# A nanobody against a DUF192 protein from Marinococcus luteus

The target is a DUF192 domain-containing protein from Marinococcus luteus, and the sequence used may be a single domain of it.

Target sequence: MKLVDLHSRKVIAENVAGAYNFYQRFKGLMFKKHFPDSSGLHISPCPSIHTFWMKFPVDVLYLSRQMEVLEVDEKLRPGKIGKKVKGTASVIELPSGSIQAAGLAPGDVLALEEFPSRQIS

Starting nanobody: QVQLVESGGGSVQAGGSLRLSCAASGQTFSRYLVGWFRQAPGKEREGVAALFVGSGSTYYADSVKGRFTVSLDNAKNTVYLQMNSLKPEDTALYYCAAIVYRVYDDGSTELYAYWGQGTQVTVSA

Backbone model:
């Protein structure tokens, strides 16, 4: 999936994976050595996240059901519980610096674009 | 509420073994993440090993793979860290931690972290 800013049409991340079952949501990026540029992890449903057993900081987007950015965390350190942001339906984790590079702020509306084989045409 | 109590720390010569225990008490959950961190003097705390209670999946830091094994005794509600082939570099305060995803009756959810107080491991050359 690609993460896109709906207003600017800028691609924020090219390769966003989904963590949608219970274990995927808890596992997140634990023990990963690094987080490649233009990658991301969408965690849904998700009112909050943790960074326990992670090896690097991450940028975090807290998203409404409509994919509006409610809050951000830049460079959230390992071993933390993320923000508890009212209205959060899902979270996207991005490489450190992605929020600044894309100019993301609360109020921005995003989309995840999938690449299903039967819907390309 | 969950309480975590570590035990099994001590002093050992290089090449020796220790088994740490983390006894959990309080509210019971069928699926949660539990494991071990360590902090040596003057260094940042680091994750050592983790286990998903429920699935049984285990994860290890590269520095301990093949030497350390995390396991669960469901009957005792206790998580173990078997530490073999110990090195002076393994000297640290070892912490147990648990991450629980709680769903309430009204559909709201919360994520909780619980820490033990730590147990000292000292490995002499």
């Amino acid at each position: 999936m690609k993460l896109v800013d709906l207003h600017s049409r800028k691609v924020i991340a090219e390769n966003v994976a989904g963590a949608y079952n219970f274990y995927q949501r808890f596992k997140g990026l634990m023990f990963k050595k690094h987080f490649p540029d233009s990658s991301g992890l969408h965690i849904s449903p998700c009112p909050s996240i943790h960074t326990f057993w992670m090896k690097f900081p991450v940028d975090v987007l807290y998203l409404s059901r409509q994919m509006e950015v409610l809050e951000v965390d830049e460079k959230l350190r390992p071993g933390k519980i993320g923000k508890k942001v009212k209205g959060t339906a899902s979270v996207i984790e991005l490489p450190s610096g992605s929020i600044q590079a894309a100019g993301l702020a609360p109020g921005d509306v995003l989309a995840l674009e999938e690449f299903p084989s039967r819907q390309i045409s | 509420q969950v309480q975590l109590v570590e035990s099994g720390g001590g002093s050992v010569q290089a090449g020796g073994s220790l088994r740490l225990s983390c006894a959990a008490s309080g509210q019971t959950f069928s699926r949660y993440l539990v494991g071990w961190f360590r902090q040596a003097p003057g260094k940042e705390r680091e994750g050592v090993a983790a286990l998903f209670v429920g699935s049984g999946s285990t994860y290890y830091a590269d520095s301990v793979k093949g030497r350390f094994t995390v396991s669960l005794d469901n009957a005792k509600n206790t998580v173990y860290l078997q530490m073999n082939s110990l090195k002076p570099e393994d000297t640290a305060l070892y912490y147990c931690a648990a991450i629980v995803y709680r769903v309430y009756d009204d559909g709201s959810t919360e994520l909780y972290a619980y820490w033990g107080q730590g147990t000292q491991v000292t490995v002499s050359a």

The site is rich in aromatic side chains. Target Y23, F26 and K27 are helical, while loops supply F22, M30, F31, the stretch from P47 to H50, F52, W53, G79 and I81, along with the positively charged K33, R77 and K84. Residues are numbered sequentially along each chain, without an antibody numbering scheme.

The starting nanobody meets this surface with its three binding loops, CDR1 to CDR3, and with its framework. All structures and changes in binding described here are predicted by computation, and none has been measured.

## Step 1: S57N

The CDR2 swap S57N leaves predicted binding essentially unchanged. Neither serine nor asparagine holds a steady contact with the target, so one small polar group probably serves as well as another. Binder A50 and A61 pick up contacts with target F31, to no evident advantage. The starting design remains the running best.

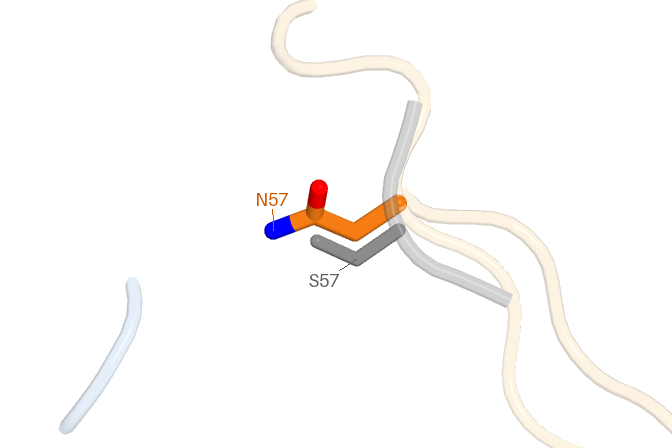
Binder S57N has no target residue near enough to draw; close-ups show the old side chain in gray, the new in orange and target residues in blue. In every panel, a dashed line is a polar contact in that particular model; the discussion ignores those that don't recur across predictions.

## Step 2: R31I and A113S

Together, R31I in CDR1 and A113S in CDR3 bring a large predicted loss. Binder R31 had rested against target F22, and A113 against target F52 and I81. The variant cannot be placed reliably, so its contacts are unknown. A hydroxyl may be unwelcome between those nonpolar neighbours of position 113, but either swap could be responsible. Both are dropped.

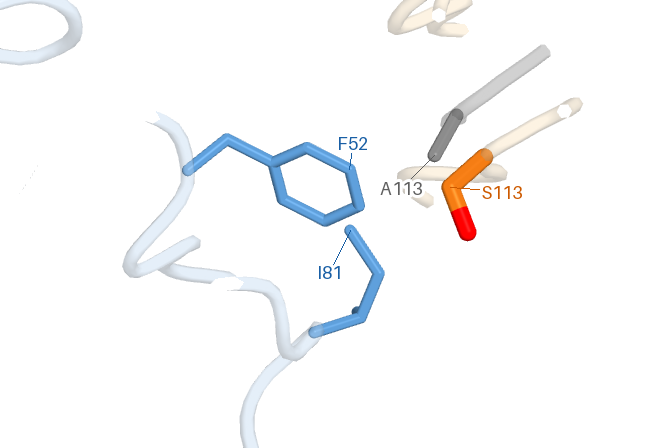
Binder A113S beside target F52 and I81.

## Step 3: Y101R

Y101R in CDR3 is predicted to diminish binding. The tyrosine lies against target F22, F26 and P47, whereas the arginine variant has no dependable binding geometry. A positive charge plausibly suits this nonpolar patch poorly. Tyrosine stays.

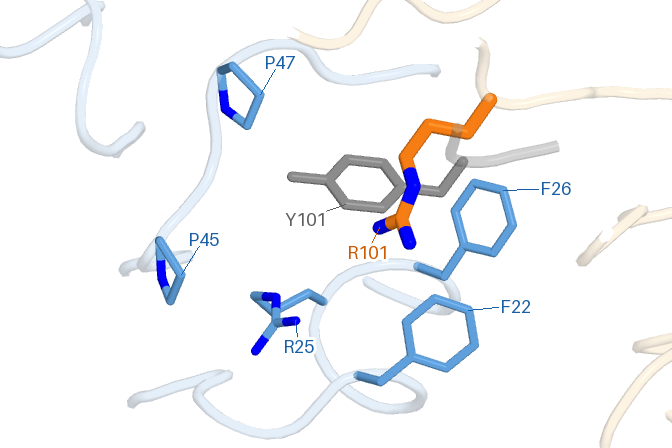
Binder Y101R with target F22, R25, F26, P45 and P47.

## Step 4: A50K and A113L

With A50K in CDR2 and A113L in CDR3, predicted binding is greatly reduced. Both alanines had faced bulky target groups: W53 for position 50, and F52 and I81 for position 113. The new arrangement is uncertain, but either longer side chain could crowd the interface, and lysine might also bury a charge. Neither is kept.

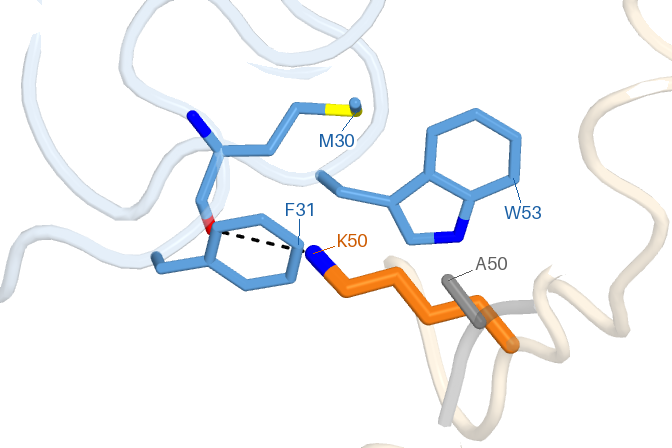
Binder A50K near target M30, F31 and W53.

## Step 5: Y101M

Y101M in CDR3 makes little difference to predicted binding. Methionine retains the contacts with target F22 and F26 but gives up P47. Elsewhere, binder A50 reaches target F31 and binder E110 reaches target K84. An aromatic ring appears dispensable at position 101, though the running best stays as it is.

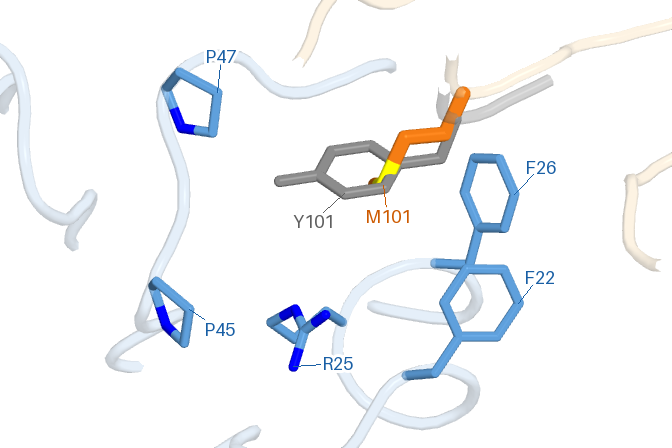
Binder Y101M with target F22, R25, F26, P45 and P47.

## Step 6: I99W and A113E

The CDR3 pair I99W and A113E is predicted to diminish binding sharply. Binder I99 had nestled among target F26, H50 and F52, and A113 had touched target F52 and I81. No trustworthy complex emerges. Tryptophan may be too large, or glutamate too costly to strip of water, and the pair is discarded without settling which.

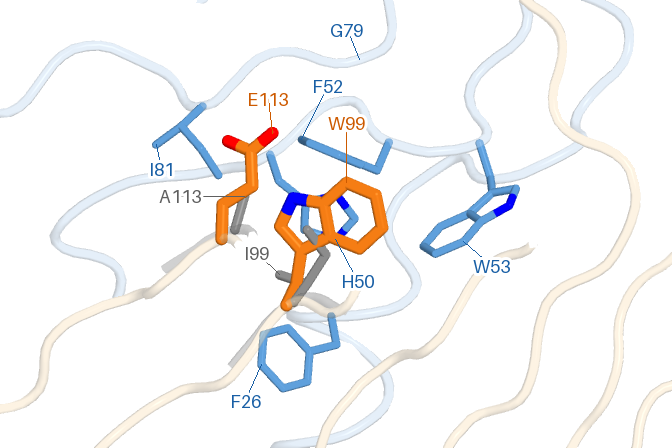
Binder I99W and A113E, laid onto the earlier design's pose, with target F26, H50, F52, W53, G79 and I81.

## Step 7: Y32I and A113G

Combining Y32I in CDR1 with A113G in CDR3 yields a predicted gain. Where the tyrosine only grazed target F26, isoleucine sits against both F22 and F26. Glycine, lacking alanine's methyl group, keeps just a faint contact with target F52 and I81.

The wider interface shifts too. Binder A50, A97 and E110 gain contacts with target F31, W53 and K84, respectively. Binder R31 leaves target F22, binder I99 leaves target F26, and binder S55 loses its backbone hydrogen bond to target Y23. Better nonpolar packing at position 32 is a reasonable explanation, but neither swap is tested alone. Both enter the running best.

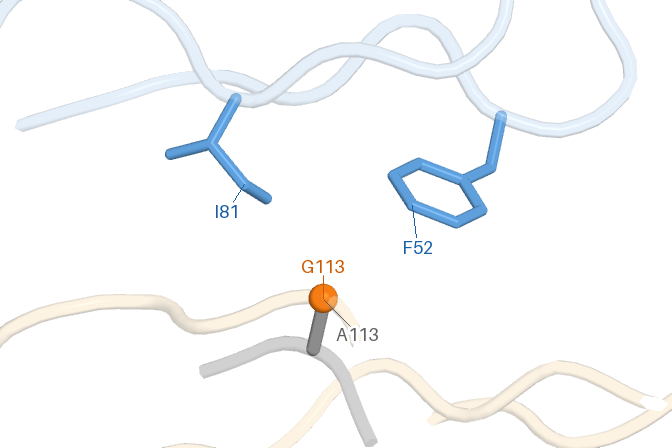
Binder A113G beside target F52 and I81.

## Step 8: L33Y and S55W

L33Y in CDR1 and S55W in CDR2 produce a large predicted loss. Binder L33 had fitted against target M30 and W53, and S55 against target Y23. The variant's placement is unresolved. Both swaps add a large ring where a smaller group already reaches the target, which suggests crowding at one or both sites. Neither is carried forward.

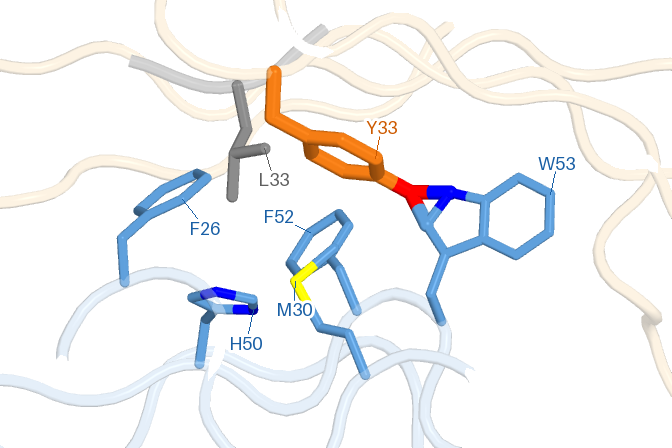
Binder L33Y among target F26, M30, H50, F52 and W53.

## Step 9: V34M

After V34M in CDR1, predicted binding is improved. Valine and methionine alike only skim target W53, while binder Y101 loses its contact with target F26 and binder L111 its contact with target I81. These contacts do not explain the gain, which might arise within the nanobody itself. M34 joins I32 and G113 in the running best.

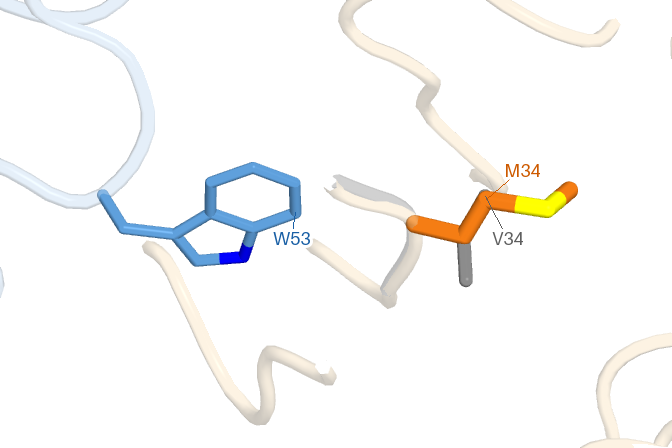
Binder V34M near target W53.

## Step 10: L111F

The CDR3 swap L111F greatly reduces predicted binding. Leucine lies against target F26, S48 and I49, and with phenylalanine no reliable fit is found. Since both side chains are hydrophobic, the likely difficulty is the size and flat shape of the ring. Leucine is retained.

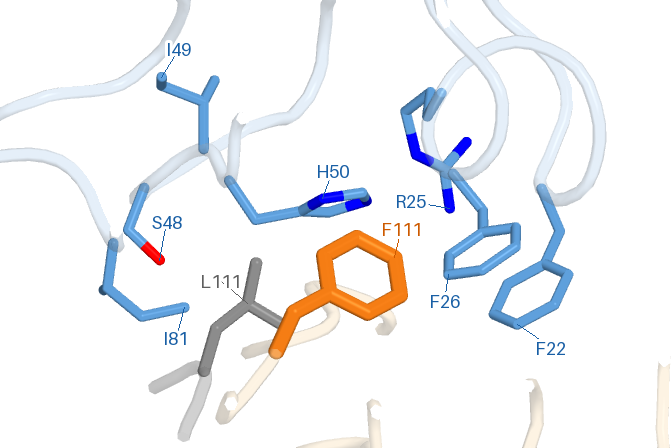
Binder L111F with nearby target residues, including F26, S48, I49, H50 and I81.

## Step 11: V53A

V53A in CDR2 gives a predicted loss. Neither residue makes a lasting contact with the target, so the interface offers no direct explanation. Valine may help support the shape of its loop, and it stays in place.

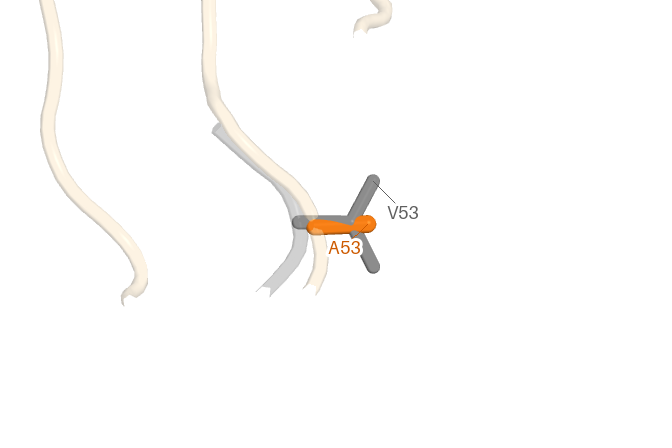
Binder V53A, with no target residue close enough to be drawn.

## Step 12: S55G

With S55G in CDR2, predicted binding is about level. Serine rests on target Y23, which glycine hardly reaches. Binder F52, Y59 and L111 gain contacts with target F22, M30 and I81, respectively, while the salt bridge from binder E110 to target K84 disappears. These changes may offset one another, and the running best keeps serine.

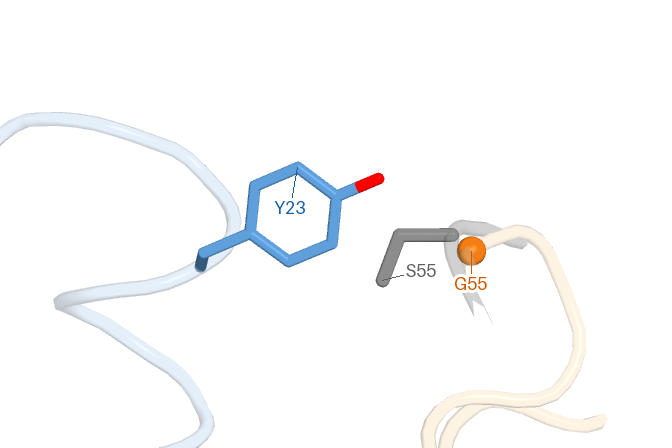
Binder S55G beside target Y23.

## Step 13: L111R

L111R in CDR3 is predicted to diminish binding severely. Leucine's neighbours are target F26, S48 and I49; those of arginine cannot be assigned with confidence. A long, charged side chain probably matches this largely nonpolar spot badly. Taken with L111F, the result suggests that shape matters here as well as polarity. The swap is rejected.

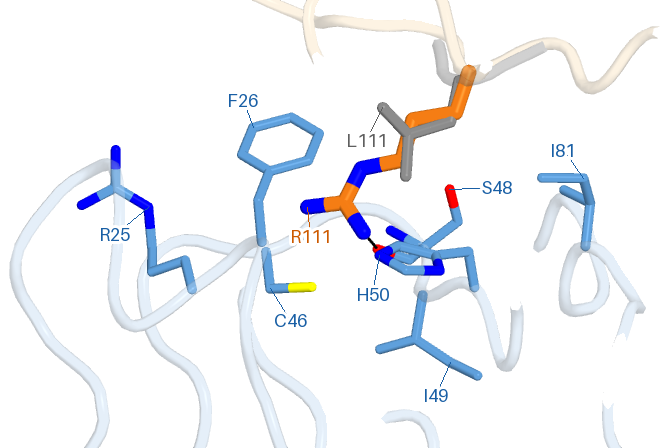
Binder L111R with nearby target residues, including R25, F26, S48, I49 and I81.

## Step 14: Y101Q

Y101Q in CDR3 is predicted to boost binding. In the running best, the tyrosine no longer has any steady target contact. Glutamine brushes target F26, and binder L111 regains target I81. A smaller, neutral side chain may let the loop settle more closely. Arginine and methionine were tried in the starting design, where Y101 was engaged, so they are not directly comparable. Q101 is carried forward.

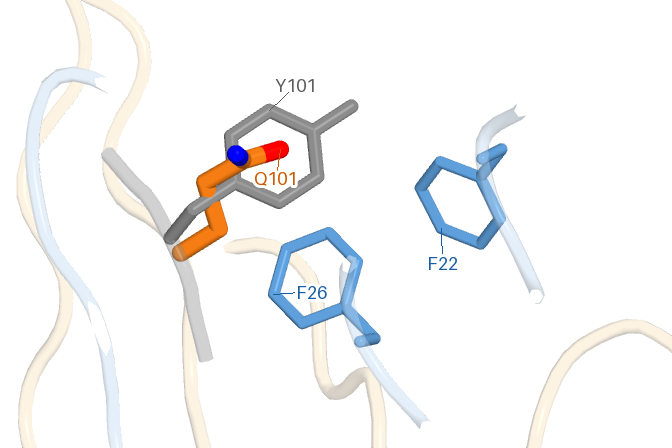
Binder Y101Q near target F22 and F26.

## Step 15: L33P and G113D

Pairing L33P in CDR1 with G113D in CDR3 leads to a large predicted loss. Binder L33 had leaned on target M30 and W53, with G113 at the fringe of target F52 and I81. How the variant would sit is unclear. Proline could distort the backbone and forfeit leucine's packing, while aspartate would bring a charge toward nonpolar groups. Their effects cannot be separated, and both are set aside.

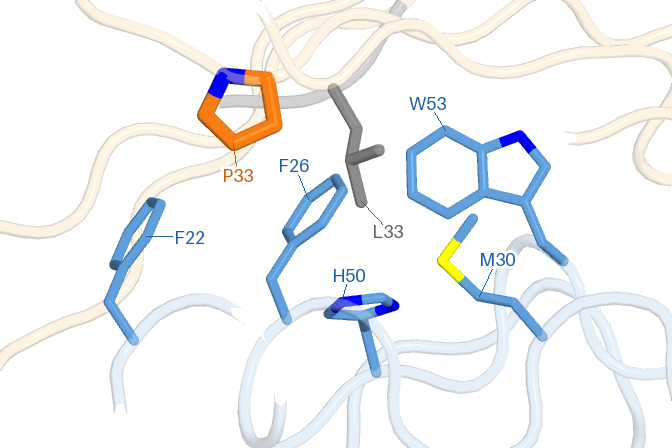
Binder L33P with target F22, F26, M30, H50 and W53.

## Step 16: I32L

With I32L in CDR1, predicted binding is reduced. Both isomers touch target F22 and F26, so the contacts alone do not account for the difference. Isoleucine branches closer to the backbone, which may fit the rings better or steady the loop. The running best keeps I32.

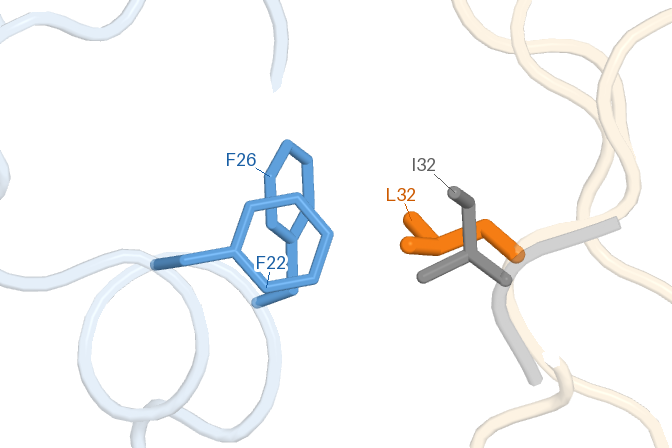
Binder I32L beside target F22 and F26.

## The resulting design

The best design overall is the one from step 14. It carries Y32I, V34M, Y101Q and A113G, and shows a large predicted gain over the start, with a confidently modelled interface.

Final nanobody: QVQLVESGGGSVQAGGSLRLSCAASGQTFSRILMGWFRQAPGKEREGVAALFVGSGSTYYADSVKGRFTVSLDNAKNTVYLQMNSLKPEDTALYYCAAIVQRVYDDGSTELYGYWGQGTQVTVSA

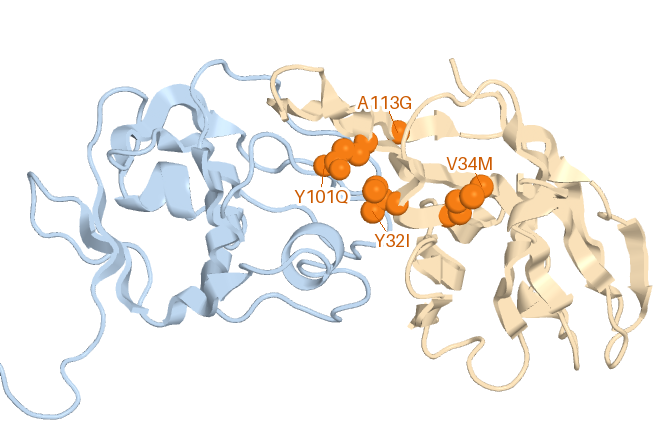
The whole final complex, with the target in pale blue, the binder in pale orange and the side chains that differ from the start as orange spheres.

## What this target wants from a binder

The predictions favor medium-sized aliphatic side chains against the target's aromatic rings. Binder I32 covers target F22 and F26, L33 meets target M30 and W53, I99 meets target H50 and F52, and L111 lies against target F26, S48, I49 and I81. Single swaps support isoleucine over leucine at 32, and leucine over phenylalanine or arginine at 111. The case for L33 and I99, as for small residues at 50 and 113, rests on paired swaps and is less certain.

Other modelled contacts go untested. Binder F37 and W115 touch target F52, while binder F52 and Y59 lie along the target's helical residues. Binder W36 and A49 make backbone hydrogen bonds to target W53. Acidic binder residues E44, D62 and E110 pair with target R77, K33 and K84, respectively.

Where direct contact is slight or absent, the predictions still favor methionine at binder position 34, valine at 53 and, in the final setting, glutamine at 101. Positions 55 and 57 tolerate glycine and asparagine, respectively. The predictions argue against arginine at 101 or 111 and a phenyl ring at 111 and, more tentatively, against proline at 33 and added bulk or charge at 33, 50, 99 and 113.